# Substitutions in a minibinder against an RNA polymerase sigma-70 factor

The target was an RNA polymerase sigma-70 factor from Bacteroidota.

Target sequence: MSPLEKQLWEKIQEGDLHAFRILFDTYYPLLLSYAYGILLVKEDAEEVAMDLFSDLWNHRTTIQIDFSLKSYLVKSIHNRCLNLLRQQKTRGSKVNLDLYDLVQTELTDKGNSIVENLEGKEMEKEILHAVDSLPSQCREVFYLSRFKQMKIKEIAAYLKISESTVKTQLARALEKLSARIKRHE

Starting binder: SKEEIIQKKIEDLIDRAWATADEVSKKGRKKEFKQLLQIPALLYKMSDAKTKEDKKKYAKQIYKIANKMDPNKVDITFFLDLKELLIELIQ

Structure prediction before any mutation:
Amino acid sequence: MSPLEKQLWEKIQEGDLHAFRILFDTYYPLLLSYAYGILLVKEDAEEVAMDLFSDLWNHRTTIQIDFSLKSYLVKSIHNRCLNLLRQQKTRGSKVNLDLYDLVQTELTDKGNSIVENLEGKEMEKEILHAVDSLPSQCREVFYLSRFKQMKIKEIAAYLKISESTVKTQLARALEKLSARIKRHE
Amino acid sequence: SKEEIIQKKIEDLIDRAWATADEVSKKGRKKEFKQLLQIPALLYKMSDAKTKEDKKKYAKQIYKIANKMDPNKVDITFFLDLKELLIELIQ
Repeated sequence: MSPLEKQLWEKIQEGDLHAFRILFDTYYPLLLSYAYGILLVKEDAEEVAMDLFSDLWNHRTTIQIDFSLKSYLVKSIHNRCLNLLRQQKTRGSKVNLDLYDLVQTELTDKGNSIVENLEGKEMEKEILHAVDSLPSQCREVFYLSRFKQMKIKEIAAYLKISESTVKTQLARALEKLSARIKRHE
Repeated sequence: SKEEIIQKKIEDLIDRAWATADEVSKKGRKKEFKQLLQIPALLYKMSDAKTKEDKKKYAKQIYKIANKMDPNKVDITFFLDLKELLIELIQ
């Protein structure tokens, strides 16, 4: 676990809600996107992600995280998604049965790829490698947005550029990263 | 301007939503804590929305969550100020 992750988690365990807010703002968008890629239902992905963070806070003093905070969160959201799909199948809802069977088929073929791509270190390395190929300002804006979780207004103020320029640079970074990820598939 | 006033209210409510979450956490109100986590996430989206239509969409989502909350288990001033802003944005 990096020194920054370790310090953040220790403060959360001590009951520091400000530290928890930082964790939430940092990881909620990633974990929501991960859950959505598995569940394909926005409301279900939101519920699973909120359950994870609520449980993380409520059990903060008993949870042991030895290696990676990000990997723990990704594994947790993955298992919660699978448990939800399993529950929906067991309840026998016709609509849920159709969705479960479709997503289960995608999980067999695409779900393993999503898990591998979001298994923390491999996805992070791929993003960091692609980020190194970005122009300097584009790279800095992407880093502040994605890894520091800064809002467009905050990035604009920090870099002393317009919000319009920040948005343009983010769109450009996402386009380049999307193209690079497609080449690796 | 009216848009600047609304934006400042949204930013204020984000901070107050986290303060309210801290309060209910200290009281052991786990259900309310989970409900409150959804509010700052959606308020951020509402703050960043480019169009009135998108702001209204997020306001409706937050209003639905707020209506499910027990007003006796959260700070009433935050709850009322939140709903007042949301109703203004929905209309």

All structures and changes in binding described here came from prediction, not experiment.

## Trial 1: L to F at position 37

The binder's L37, in helix 2, lay against target F24, F53 and S54. Replacing it with F made predicted binding much weaker, and the starting design remained the current lead. The variant could not be placed reliably on the target. Probably the rigid ring was too bulky for a space that leucine fitted.

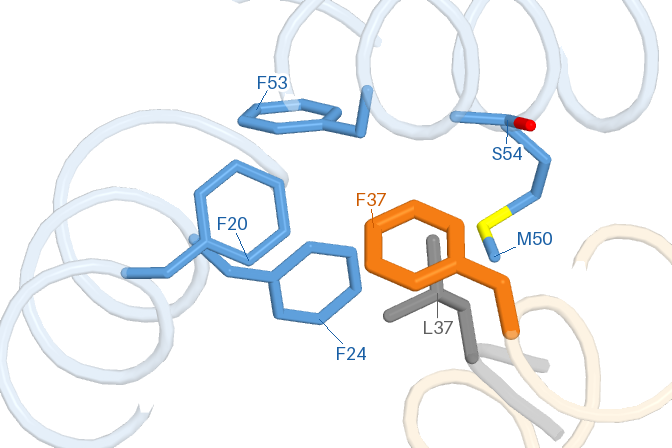
L to F at position 37, with the old side chain gray, the new one orange, and target F20, F24, M50, F53 and S54 blue. These views use one predicted model apiece and draw its polar contacts as dashes; the text goes by what most predictions agree on, which may be fewer bonds.

## Trial 2: K to V at position 34 and Q to L at position 38

Two helix 2 residues became hydrophobic. K34 had formed salt bridges with target E47 and D51 while touching M50 and S54, and binder Q38 had rested on target M50. The variant was a poorer predicted binder, with an uncertain pose, and was dropped. Losing the salt bridges is a plausible cause, though the two substitutions cannot be separated.

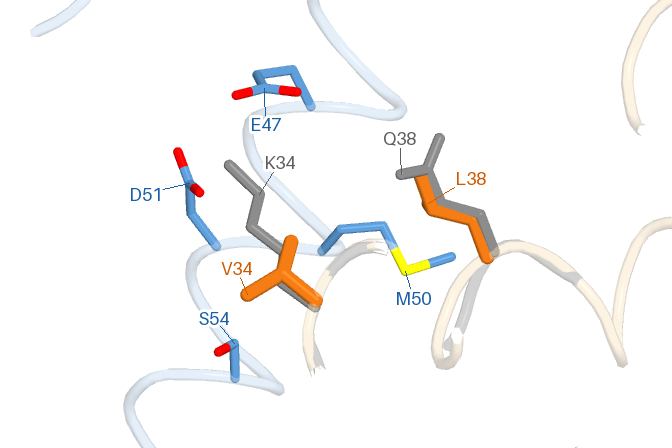
K to V at position 34 and Q to L at position 38, overlaid on the earlier pose beside target E47, M50, D51 and S54.

## Trial 3: W to Y at position 18

In helix 1, W18 spread across target F20, R21 and F24. With Y in its place, predicted binding was greatly reduced, so W stayed. No dependable model of the complex emerged, but tyrosine's smaller ring presumably could not cover the same surface.

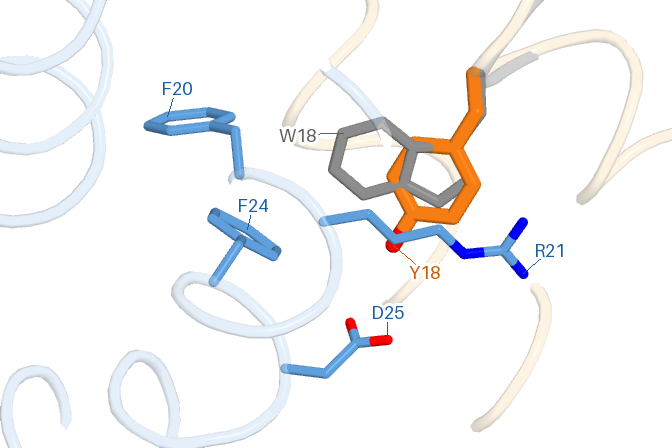
W to Y at position 18, overlaid on the earlier pose beside target F20, R21, F24 and D25.

## Trial 4: K to N at position 34

This time K34, the partner of target E47 and D51, changed alone. Predicted binding was weaker with N, and the current lead stood. The new contacts were uncertain. Asparagine is short and neutral, which suggests that polarity could not stand in for lysine's charge and reach.

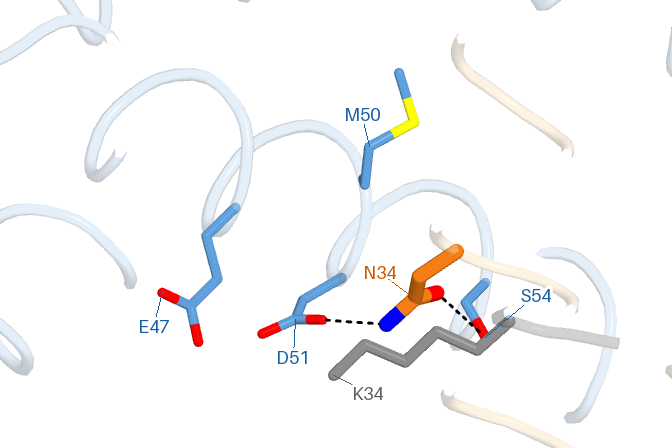
K to N at position 34, with target E47, M50, D51 and S54.

## Trial 5: K to N at position 30 and K to Y at position 50

The binder's K30, in helix 2, touched target N58, while its loop residue K50 had no lasting contact with the target. Together the substitutions left predicted binding about unchanged, and neither was kept. N30 still touched target N58 and added a hydrogen bond to it, Y50 found no steady partner, and binder F33 lost target L17. An exposed hydrogen bond may gain little, since it competes with water.

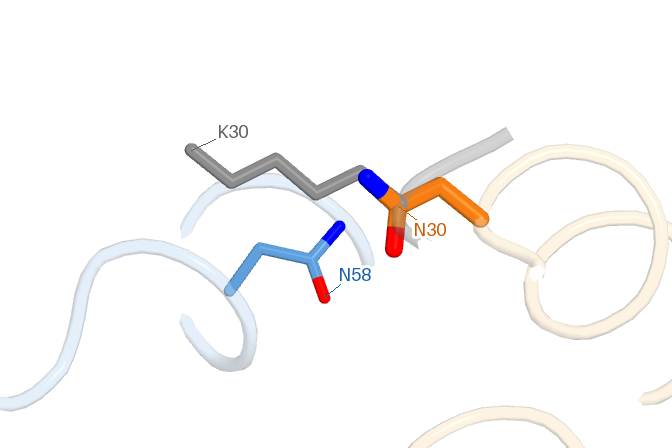
K to N at position 30, with target N58.

## Trial 6: D to L at position 22

D22, in helix 1, sat against target L17. Exchanging it for L made no appreciable difference to predicted binding, so D remained. L22 touched the same target leucine, but binder F33 no longer did, so one hydrophobic contact may have offset another.

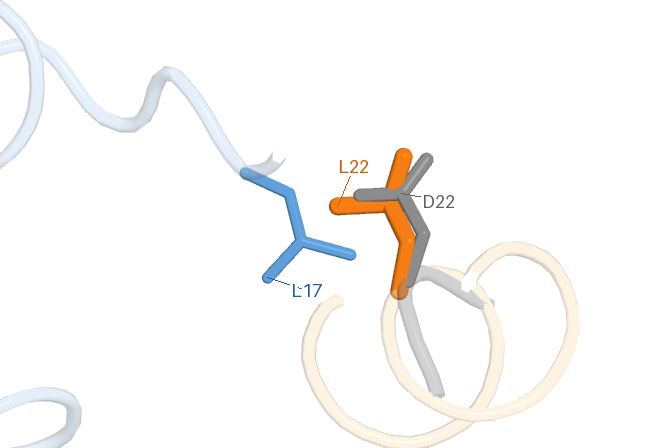
D to L at position 22, with target L17.

## Trial 7: Q to E at position 61

Q61, in helix 3, only grazed target K42. Predicted binding was essentially the same with E, and the substitution was set aside. The glutamate also just brushed that lysine, apparently too loosely for the opposite charges to matter.

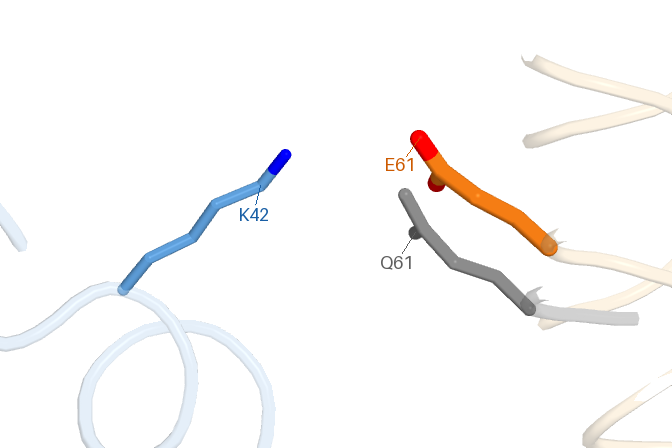
Q to E at position 61, with target K42.

## Trial 8: K to S at position 34

Serine replaced the lysine that bridged target E47 and D51 and lay along M50 and S54. The result was a far poorer predicted binder, which was discarded. Its pose was unreliable, but so small a residue would probably forfeit both the salt bridges and the packing, and serine also favors helices less.

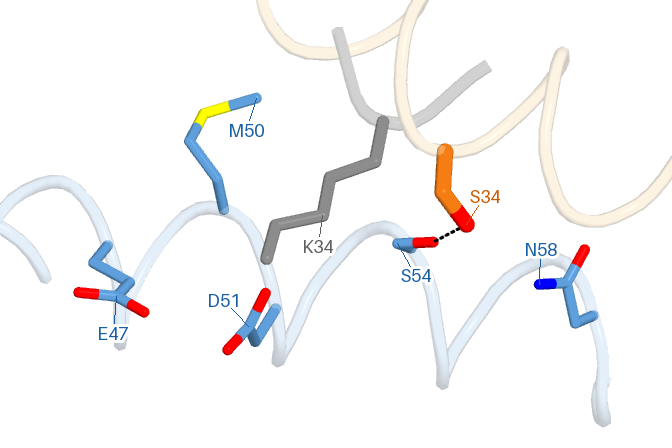
K to S at position 34, with target E47, M50, D51, S54 and N58.

## Trial 9: D to E at position 22

The acidic side chain touching target L17 was lengthened by one methylene. Predicted binding improved, and this variant became the current lead. E22 touched the same leucine and gained no partner, so the contacts do not explain the improvement. Glutamate's longer reach or greater helix preference may have contributed, although leucine, also a good helix former, had not helped.

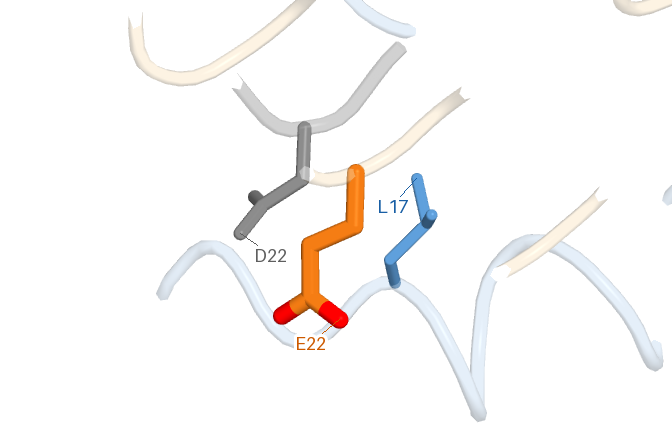
D to E at position 22, with target L17.

## Trial 10: I to L at position 14 and K to P at position 34

The binder's I14, in helix 1, had marginal contact with target R21, and its K34 paired with target E47 and D51. Changing both left predicted binding much weaker, and neither substitution was carried forward. The binding geometry was unresolved. Proline is the likelier culprit, since it removes the charge and disrupts helices, but it was not tested alone.

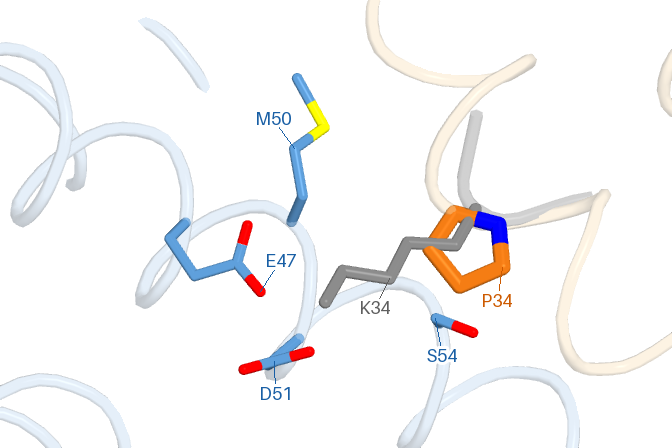
K to P at position 34, overlaid on the earlier pose beside target E47, M50, D51 and S54.

## Trial 11: F to L at position 33

F33, in helix 2, nestled among target L17, F20, S54 and W57. Putting L there sharply reduced predicted binding, and F was retained. Without a trustworthy pose the reason is a guess, but leucine probably lacked the broad, flat face needed against the target's aromatic rings.

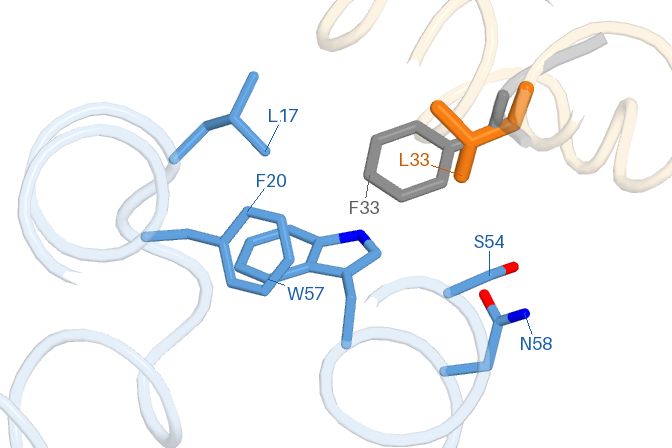
F to L at position 33, overlaid on the earlier pose beside target L17, F20, S54, W57 and N58.

## Trial 12: Q to K at position 38 and Y to E at position 63

The binder's Q38 leaned on target M50, whereas its Y63, in helix 3, made no consistent contact. The double variant was a better predicted binder and took over as the current lead. K38 kept the contact with target M50 and added a salt bridge to E47, while binder E63 had no steady partner. The new bridge is the natural explanation, though neither substitution was isolated.

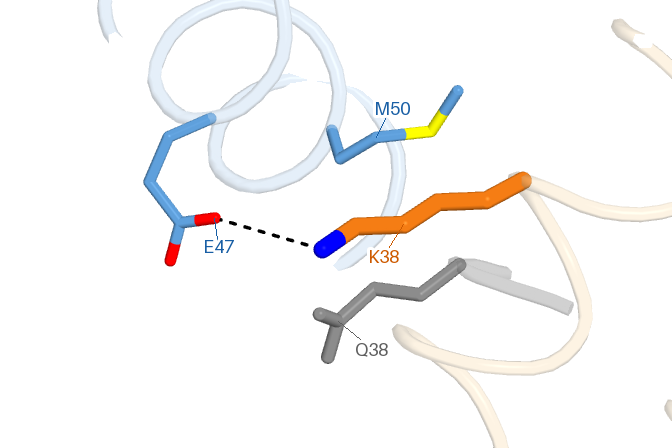
Q to K at position 38, with target E47 and M50.

## Trial 13: F to W at position 33

A larger aromatic replaced F33 among target L17, F20, S54 and W57. Predicted binding was far weaker, leaving the current lead in place. No convincing arrangement of the complex was found. Together with the leucine result, this suggests a pocket closely matched to phenylalanine's size and shape.

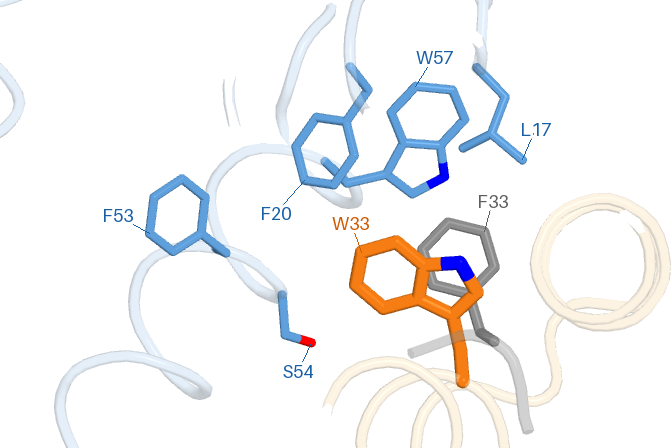
F to W at position 33, with target L17, F20, F53, S54 and W57.

## Trial 14: E to I at position 22

E22, resting on target L17, was exchanged for isoleucine. This reduced predicted binding, and E was kept. I22 still reached that leucine, but binder F33 lost both L17 and F20 of the target. As in trial 6, a branched hydrophobic residue here seemed to disturb the neighboring packing.

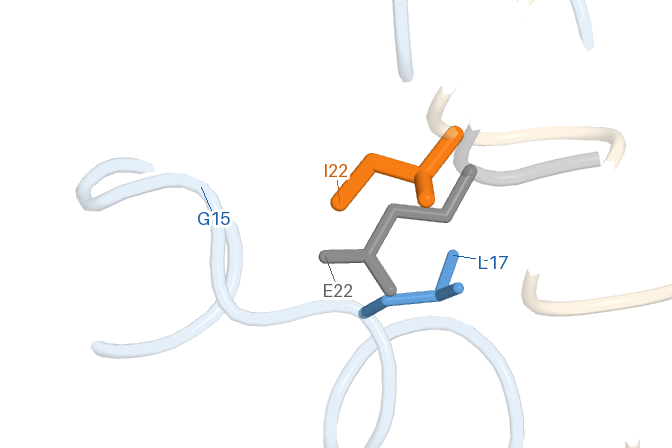
E to I at position 22, with target G15 and L17.

## Trial 15: L to F at position 85

L85, in helix 4, had no persistent contact with the target. Predicted binding was stronger with F, and the substitution joined the current lead. F85 made no steady contact either, but the interface shifted. Binder K45 gained a salt bridge to target E46, binder F33 lost target S54, and binder Y44 lost its hydrogen bond to target R21. The effect was presumably indirect, perhaps through repacking of the binder's helices.

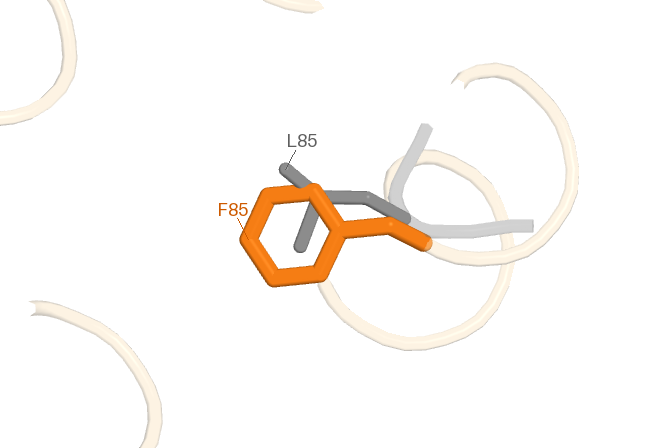
L to F at position 85, with the old binder overlaid on the new pose and no target residue near enough to draw.

## Trial 16: P to I at position 40

P40 lay within helix 2 without steadily engaging the target. Isoleucine there gave a much better predicted binder, which became the current lead. I40 only skimmed target F24, but binder Y44 now packed against that ring, while binder K34 lost its packing on target D51. Restoring a backbone amide hydrogen may have regularized the main binding helix, which probably mattered more than isoleucine's own light contact.

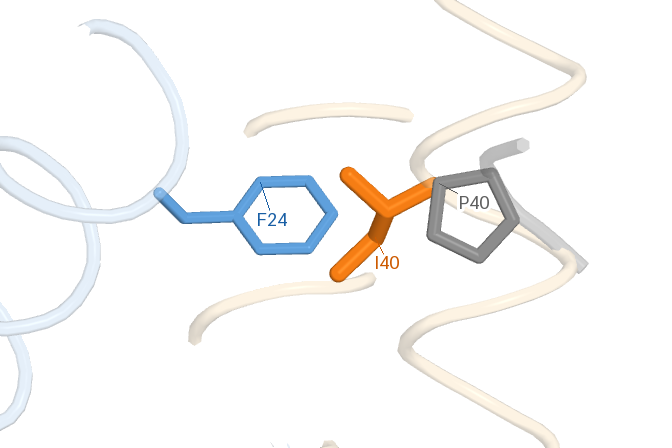
P to I at position 40, with target F24.

## Trial 17: S to Y at position 25

S25, in helix 1, was hydrogen-bonded to target W57. Predicted binding became much weaker with Y, and the substitution was rejected. Y25 lay against target W57 and R60 and hydrogen-bonded to R60 instead. Binder A41 gained contact with target F24, but binder F33 lost target F20. The added contacts apparently could not repay the loss of the original hydrogen bond and aromatic packing.

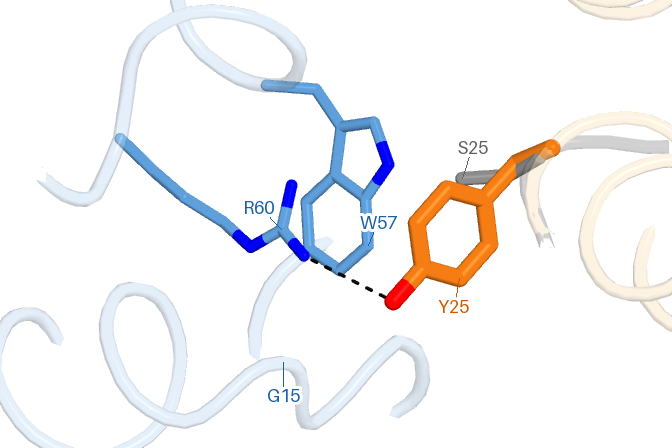
S to Y at position 25, with target G15, W57 and R60.

## The final design

The best design came from trial 16 and was a far better predicted binder than the start, with a confidently modelled interface. It carried D to E at position 22, Q to K at 38, P to I at 40, Y to E at 63 and L to F at 85.

Final binder: SKEEIIQKKIEDLIDRAWATAEEVSKKGRKKEFKQLLKIIALLYKMSDAKTKEDKKKYAKQIEKIANKMDPNKVDITFFLDLKEFLIELIQ

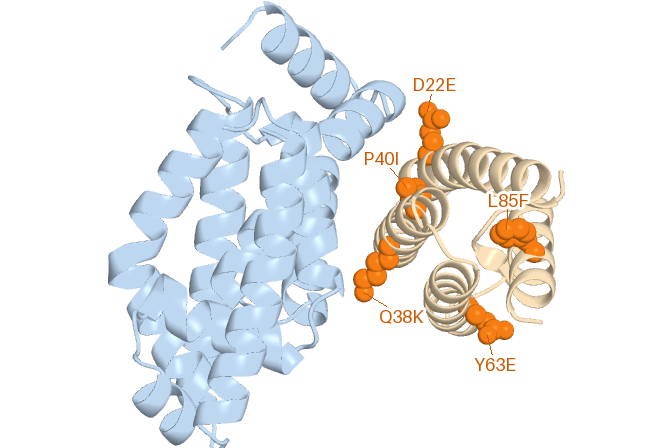
The final complex, with the target pale blue, the binder pale orange, and side chains that differ from the start as orange spheres.

## What this target wants from a binder

The predictions favored a closely fitted hydrophobic center, with binder W18, F33 and L37 covering the target patch of L17, F20, F24, F53 and W57. Even conservative substitutions at those three positions greatly weakened predicted binding. In the final model, binder A41 extended the interface to target Y28, and binder Y44 packed against target F24 and hydrogen-bonded to D25.

Around that center, the predictions favored complementary charge. Long, positive side chains suited the target's acidic E46, E47 and D51. Every variant lacking binder K34 fared worse, and the binder's K38 and K45 formed further salt bridges in improved designs. Binder D15 paired with target R21, though it was never varied. In helix 1, the small, hydrogen-bonding S25 was preferred to tyrosine, and glutamate was the best residue tried at position 22.

The binder's own framework also seemed to count, since I40 and F85 improved predicted binding with little or no direct contact. The predictions argued against proline at positions 34 or 40, resizing the central hydrophobic residues, and adding peripheral contacts at the expense of F33's packing on target F20.